# A minibinder against a thioredoxin domain-containing protein

Target sequence: MGNRLIEFYGTECVHCREVDPLIEKLEKEEGVKITRLEVWHNSENAALMDKLDRDEKGQTFCGGVPFFYNEKTGKKLCGTTSYEKIKKWALGG

Starting binder, 63 residues: GYSMREMERIIEEFVRDLRRYGREHGRVTSEIKDEYLEIFRRKYRLTDSEYRMLKFTRFAELN

Structure prediction before any mutation:
């Protein structure tokens, strides 16, 4: 049973870098750790994202990076988003 | 393999083709995305990493 806060990202992904300041702020202000897993060049992380990036009907939820998954709650976020949405995803859902 | 500049063009073509499909048919299912991934994999002889760049690239429009 996992309880990581995961960001799936790609090394060359520009939009993934756009969320970096928001992640840093969240970690500093709320004392949480975001586990960042690279999926463009890492097959094991890619397989994990493929498994988790599903809606209740088995269709792809996000389809790309950045993709956020909360192992404790099962909550997902897709793409670049606001600090407030990332915080809600991480802390309460 | 392709340079990142070349990969960006391939990704743009892939996104454009999927968006066109969505406009014409109303949506893009996971099965349709998988079909386009395999077409592009063969067409461009993608490496595993290049394939994953397509597989994990968003194609929905953002505003």

The site on the target combined a loop bearing Val39, Trp40 and His41, a helix bearing Ala46, Met49 and Asp50, and a glycine-containing stretch from Gln59 to Val65. The binder faced it with its third helix, the following loop and parts of its other helices. All binding outcomes and structures described here came from computation, not measurement. Each candidate was made from, and compared with, the best design so far, called the template.

## Around the target's Trp40 and Glu12

The first candidate carried Ser49→Tyr in helix 3, where serine hydrogen-bonded to the backbone of target Trp40. Predicted binding was weaker. Tyrosine lay against Trp40 and His41, but this apparently did not repay the loss of that bond and of binder Met4's contact with target Glu12.

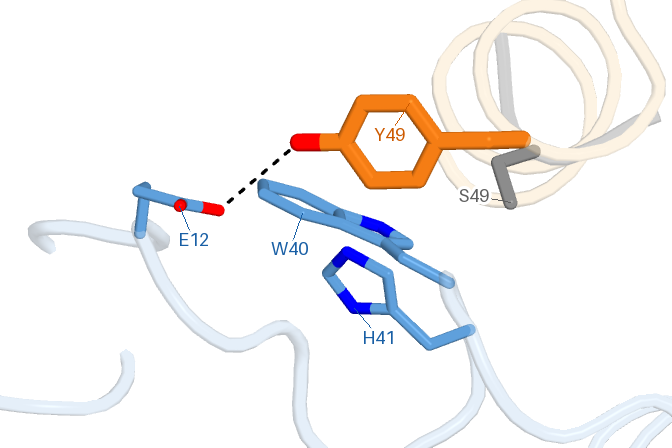
Ser49→Tyr near Glu12, Trp40 and His41, with the old side chain gray, the new one orange and target residues blue. The close-ups each come from a single predicted structure, whose polar contacts are dashed; the discussion ignores those that don't recur across predictions.

Met4→Gln changed the helix 1 residue that rested on target Glu12. Predicted affinity fell. Glutamine only grazed Glu12, suggesting that a less polar chain lay better along the glutamate.

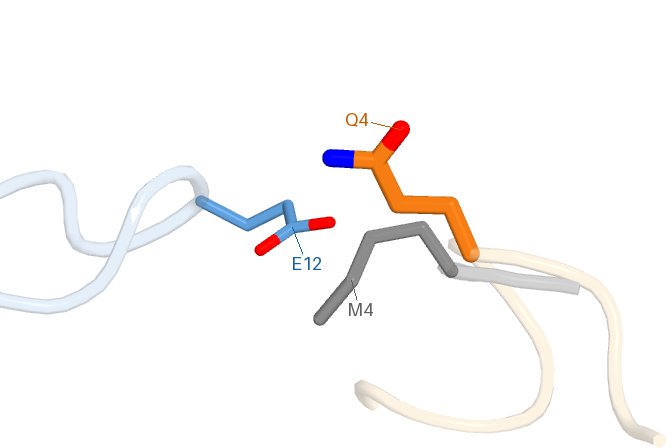
Met4→Gln beside target Glu12.

Met53→Thr replaced a helix 3 methionine that leaned on target Trp40. The mutation was computed to be highly unfavorable. Threonine still reached the tryptophan but probably covered less of it, and binder Arg58 lost contact with target Cys62.

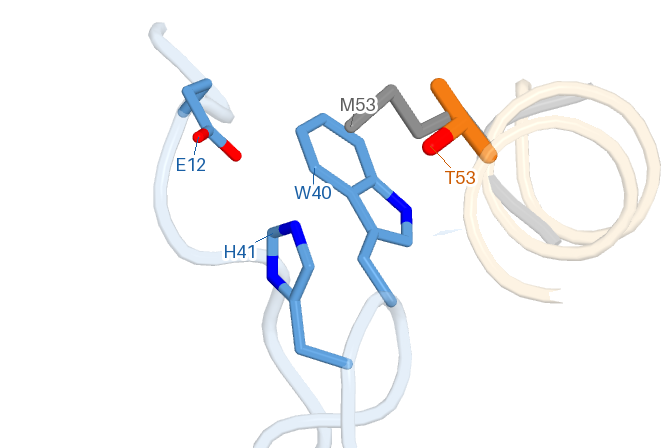
Met53→Thr with target Glu12, Trp40 and His41.

Met53→Leu offered Trp40 a nonpolar chain of about methionine's size. Predicted binding was much weaker. No reliable bound arrangement emerged, so contacts could not explain the result, although size and hydrophobicity alone seemed insufficient.

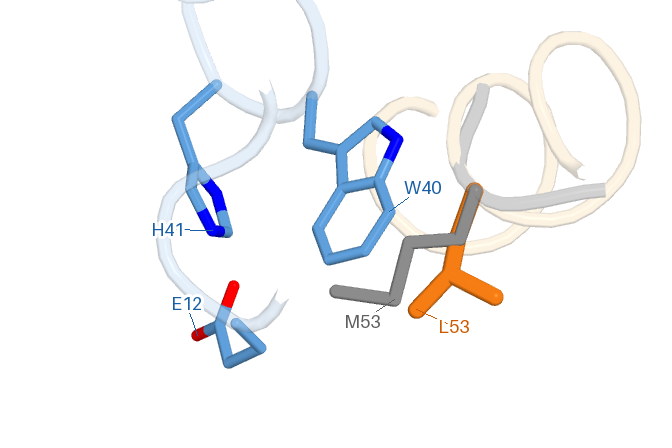
Met53→Leu with target Glu12, Trp40 and His41.

## Helices 2 and 3

Ser30→Gln and Lys33→Arg came together in helix 2. Ser30 had hydrogen-bonded to target Gln59 and Thr60, and Lys33 to the backbone of Gly63. The pair was predicted to weaken binding. Both new residues bonded to target Thr60, and Gln30 also to Arg54, while binder Phe59 gained contacts with Thr60 and Gly63. However, binder positions 30 and 31 released Gln59, and Lys55 and Arg58 lost some packing. The larger side chains may have shifted the interface, but neither could be blamed alone.

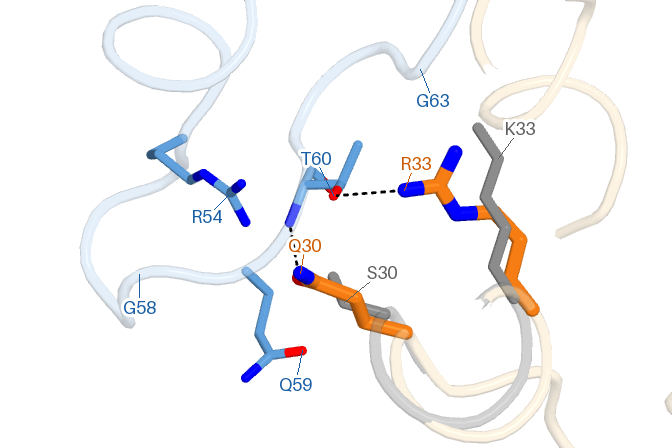
Ser30→Gln and Lys33→Arg with target Arg54, Gln59, Thr60 and Gly63.

Another candidate combined Ser30→Asn, at the same contact with Gln59 and Thr60, with Phe56→Asp. In helix 3, Phe56 sat against target Val39, Ala46 and Met49 and shared a backbone hydrogen bond with Val65. Predicted affinity fell sharply, and the binder could not be placed with confidence. A charge in this nonpolar pocket was a plausible cause, though Asn30 may have contributed.

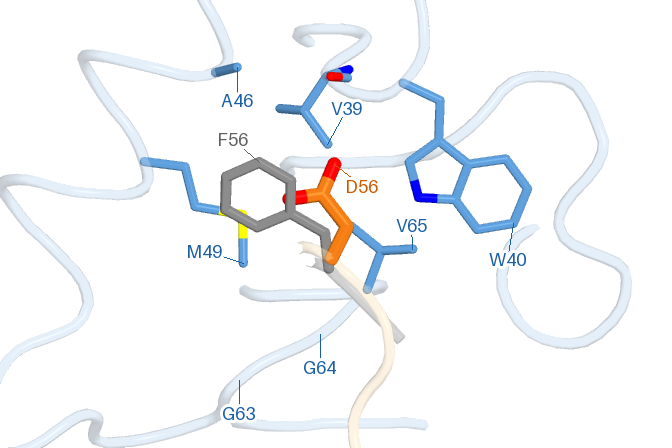
Phe56→Asp overlaid on the template's pose, with target Val39, Ala46, Met49 and Val65.

Phe56→His put a smaller, polar ring in that pocket. It was expected to reduce affinity. Histidine kept the phenylalanine's contacts and hydrogen-bonded to target Asp50, while binder Lys55 lost its packing there. The new bond probably did not offset the cost of stripping water from the ring.

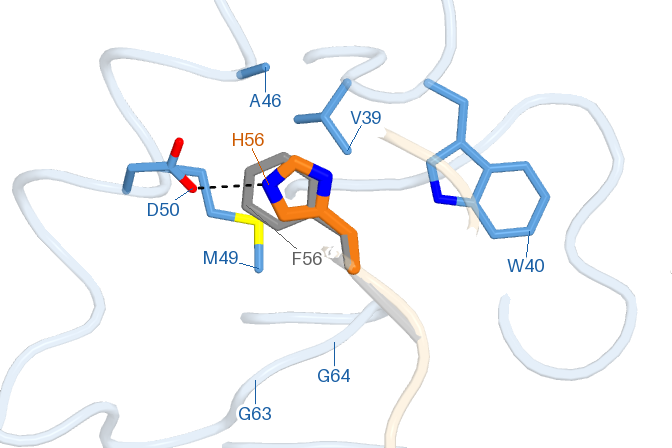
Phe56→His among target Val39, Ala46, Met49 and Asp50.

Phe56→Gly removed the side chain that met Val39, Ala46 and Met49. Predicted binding was far weaker, with no dependable model of the complex. Glycine presumably left the pocket empty and may have loosened the helix.

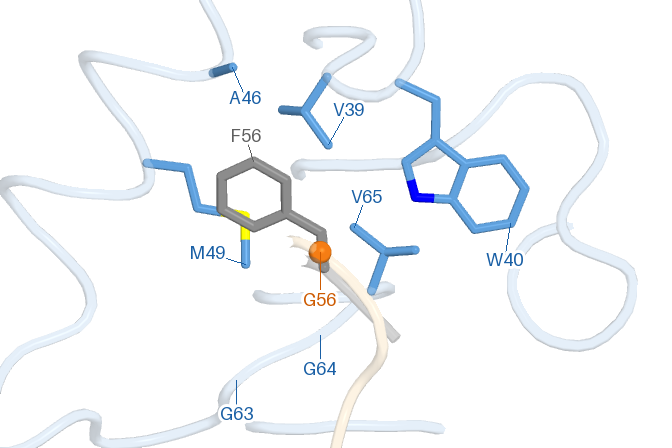
Phe56→Gly overlaid on the template's pose, with target Val39, Ala46 and Met49.

Met53→Ile returned to the methionine on target Trp40. Predicted affinity fell, though less than with threonine or leucine. Isoleucine retained the contact. All three replacements were branched, which suggested that methionine's flexible, unbranched chain fitted the tryptophan best.

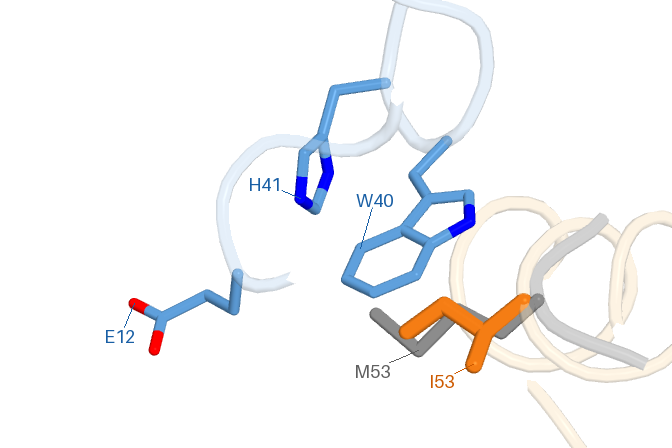
Met53→Ile with target Glu12, Trp40 and His41.

Phe56→Tyr added a hydroxyl to the ring lying against Val39, Ala46 and Met49. This was computed to be strongly unfavorable. Tyrosine kept those contacts and hydrogen-bonded to target Asp50 and the Ala46 backbone, but binder Lys55 lost its packing on Asp50 and Glu31 its bond to target Gln59. As with histidine, accommodating a polar group seemed to cost more than it returned.

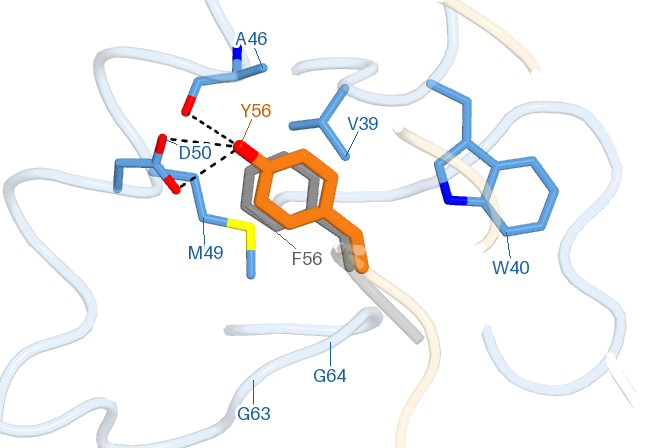
Phe56→Tyr among target Val39, Ala46, Met49 and Asp50.

## Helix 3 and the terminal loop

Glu61→Lys reversed a charge in the binder's terminal loop, at a residue with no lasting target contact. Predicted affinity was essentially unchanged. Lysine found no steady partner either, consistent with a position facing solvent.

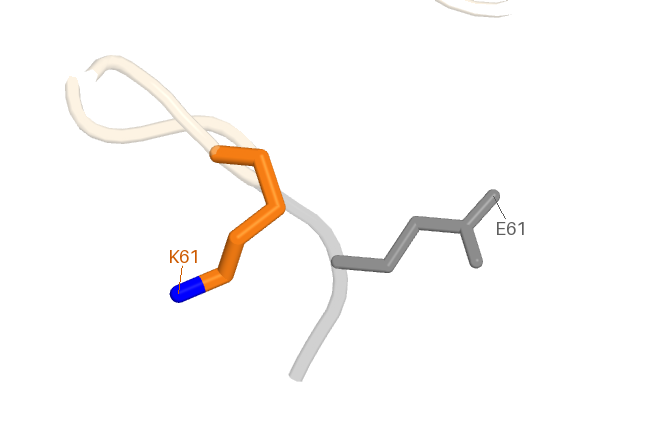
Glu61→Lys, with the old binder overlaid on the new pose and no target residue near enough to draw.

Arg52→Leu replaced a helix 3 arginine that hydrogen-bonded to the backbones of target Val39 and Trp40 and lay against Trp40, Ser43 and Ala46. Predicted binding was stronger, and this candidate became the template. Leucine kept only the packing on Trp40 and Ala46. In this setting, nonpolar contact may have been cheaper than partly burying a charge.

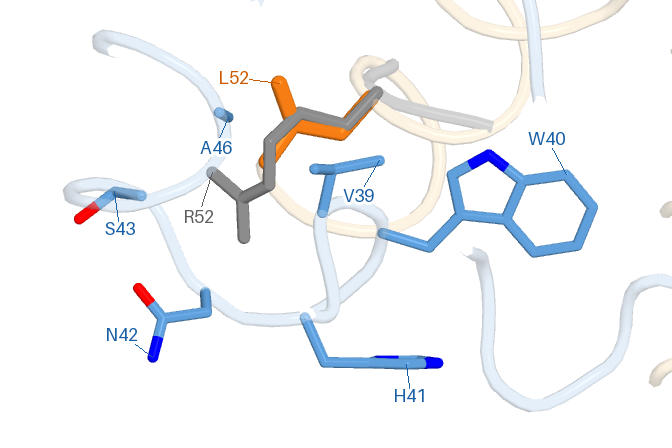
Arg52→Leu with target Val39, Trp40, Ser43 and Ala46.

Phe56→Leu was then paired with Arg58→His. Phe56 occupied its pocket, its backbone now also bonded to target Trp40, while Arg58 in the loop lay against target Gly64, Cys78 and Gly79. Together they were predicted to weaken binding greatly, and the binder's placement became uncertain. Both shorter side chains may have left surface uncovered, but their effects could not be separated.

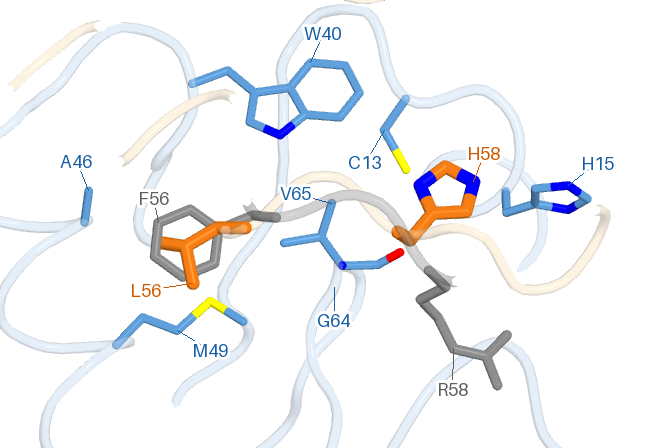
Phe56→Leu and Arg58→His with target Cys13, His15, Trp40, Met49 and Val65.

## Acidic residues of helices 1 and 2

Glu8→Asp shortened a helix 1 side chain that had no persistent contact with the target. The mutation was computed to be about neutral. Aspartate also stayed clear, so the interface probably felt little difference.

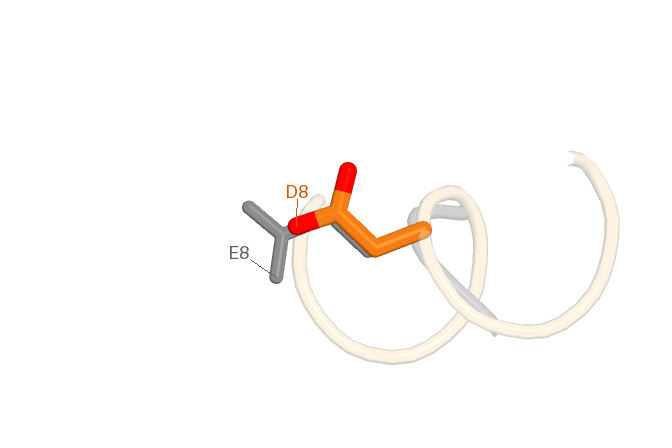
Glu8→Asp, with no target residue close enough to show.

Glu31→Arg replaced the helix 2 glutamate that hydrogen-bonded to target Gln59. Predicted affinity fell. Arginine made no stable contact, and binder Arg58 parted from target Cys78. Gln59 may have needed the hydrogen-bond acceptor that glutamate supplied.

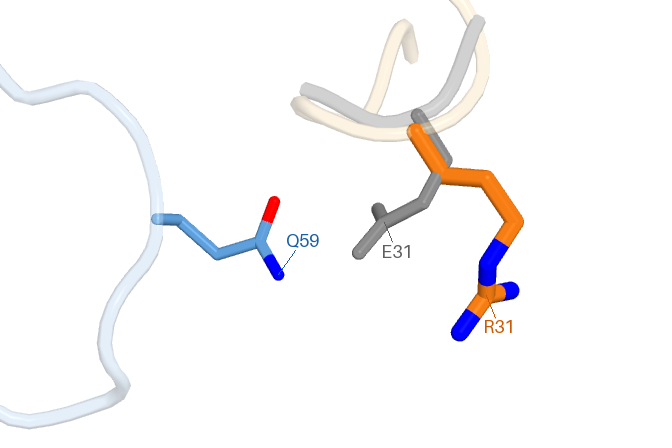
Glu31→Arg beside target Gln59.

## The target's Gly63 and Trp40 loops

One candidate carried both Ile11→Lys and Thr57→Ile. Ile11 in helix 1 had no steady target partner, and in this template the loop residue Thr57 only brushed target Gly63 and Gly64. The pair was expected to enhance affinity and was carried forward. Lys11 stayed off the target and Ile57 still touched it only lightly, but binder Phe56 gained packing on Gly64, and Arg58 met target Val65 and hydrogen-bonded to its backbone. Binder Ser30 lost its bonds to Gln59 and the Thr60 backbone. The loop appeared to have seated better, although neither mutation alone could take the credit.

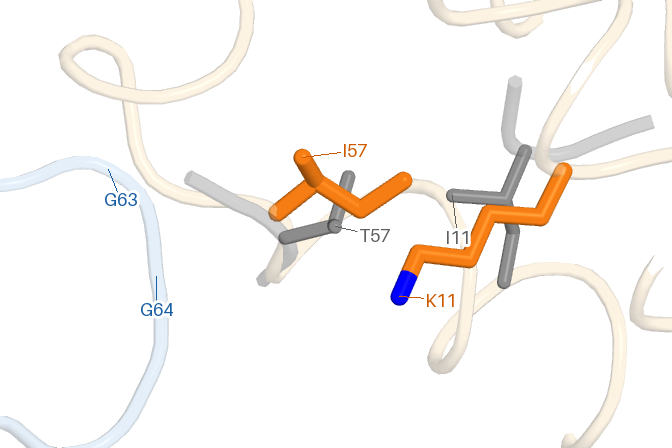
Thr57→Ile, made together with Ile11→Lys, near target Gly63 and Gly64.

Ile57→Ala trimmed the residue that skimmed those glycines. Predicted binding was weaker. Alanine skimmed them too, and Ser30 regained its bonds, but Phe56 lost Gly64, and Arg58 lost its packing on target Cys62 and its bond to Val65. Isoleucine's bulk therefore seemed to act indirectly, by positioning its neighbors.

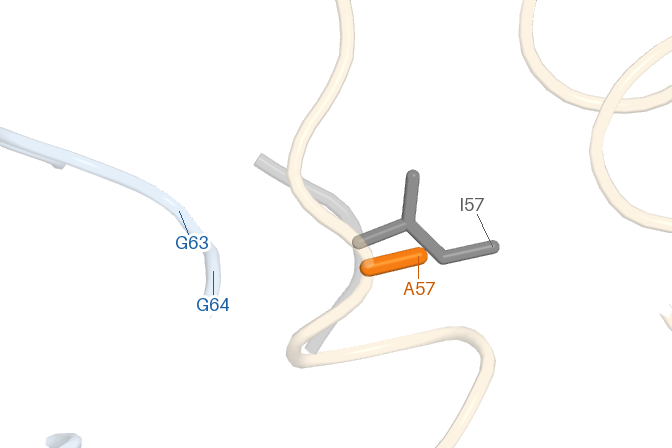
Ile57→Ala near target Gly63 and Gly64.

Leu52→Arg restored the original residue where leucine rested on target Trp40 and Ala46. Predicted affinity rose, giving a new template. Arginine again bonded to the Val39 and Trp40 backbones and lay against Trp40 and Ser43, while binder Ser49 exchanged its bond to Trp40 for contact with His41. Because the opposite mutation had been favored earlier, the preference probably depended on the arrival of Lys11 and Ile57. The contacts did not show why.

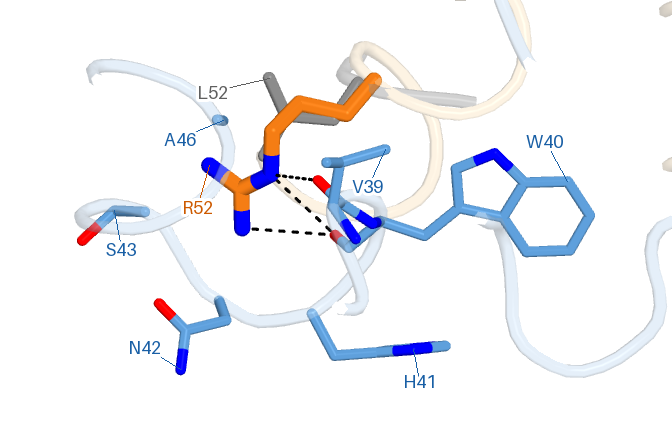
Leu52→Arg with target Val39, Trp40, His41, Ser43 and Ala46.

Arg45→Gly and Ile57→Ser changed a binder loop residue without lasting target contact and the isoleucine grazing Gly63 and Gly64. The combination was computed to be unfavorable. Gly45 made no steady contact, and Ser57 lightly touched Trp40 and the glycines. Ser30 again recovered its bonds, but Ser49 lost His41 and Phe56 lost packing on Gly64 and Val65. The resemblance to alanine pointed toward lost bulk at position 57, though Gly45 could also have mattered.

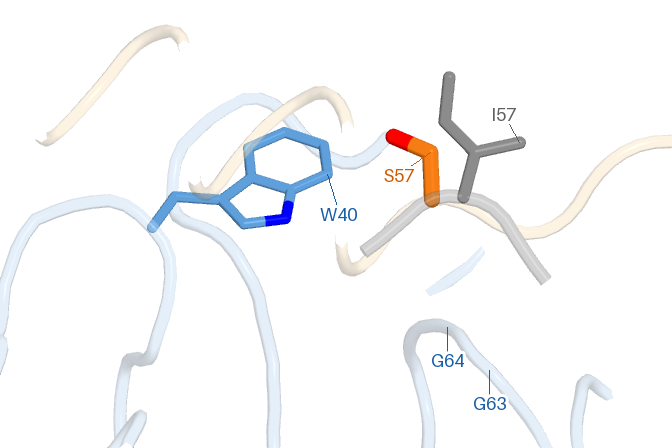
Ile57→Ser near target Trp40, Gly63 and Gly64.

## The whole interface

The best design was the Leu52→Arg candidate. It differed from the start only by Ile11→Lys and Thr57→Ile, yet its predicted binding was much stronger.

Final binder: GYSMREMERIKEEFVRDLRRYGREHGRVTSEIKDEYLEIFRRKYRLTDSEYRMLKFIRFAELN

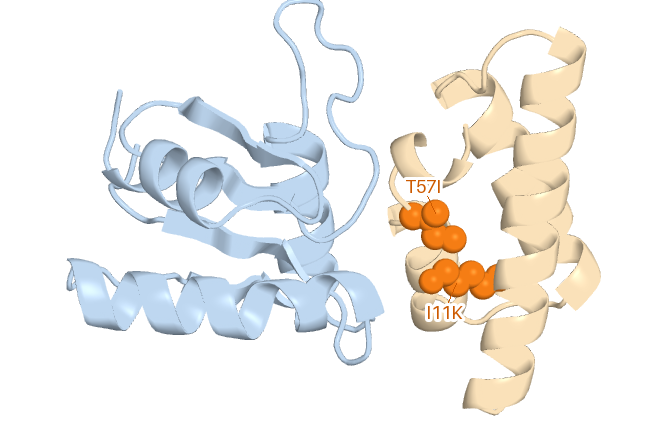
The final complex, with the target pale blue, the binder pale orange and side chains that differ from the start as orange spheres.

The predictions favored an interface carried by the binder's third helix and terminal loop. They preferred phenylalanine at 56 for the target's Val39, Ala46 and Met49 pocket, and unbranched methionine at 53 against Trp40. Bulky isoleucine at 57 apparently helped seat Phe56 and Arg58 along target Gly64 and Val65, although Arg58 was never mutated alone. Position 52 depended on context, with arginine preferred once Lys11 and Ile57 were present. Around this core, binder Met4, Glu31 and Ser49 fared better than their replacements, while positions 8 and 61 tolerated the mutations tried.

The predictions disfavored a polar or missing side chain at 56, branching at 53, small residues at 57 and the joint enlargement of positions 30 and 33. Added hydrogen bonds were a poor guide, since predicted affinity repeatedly fell when they came at the expense of packing.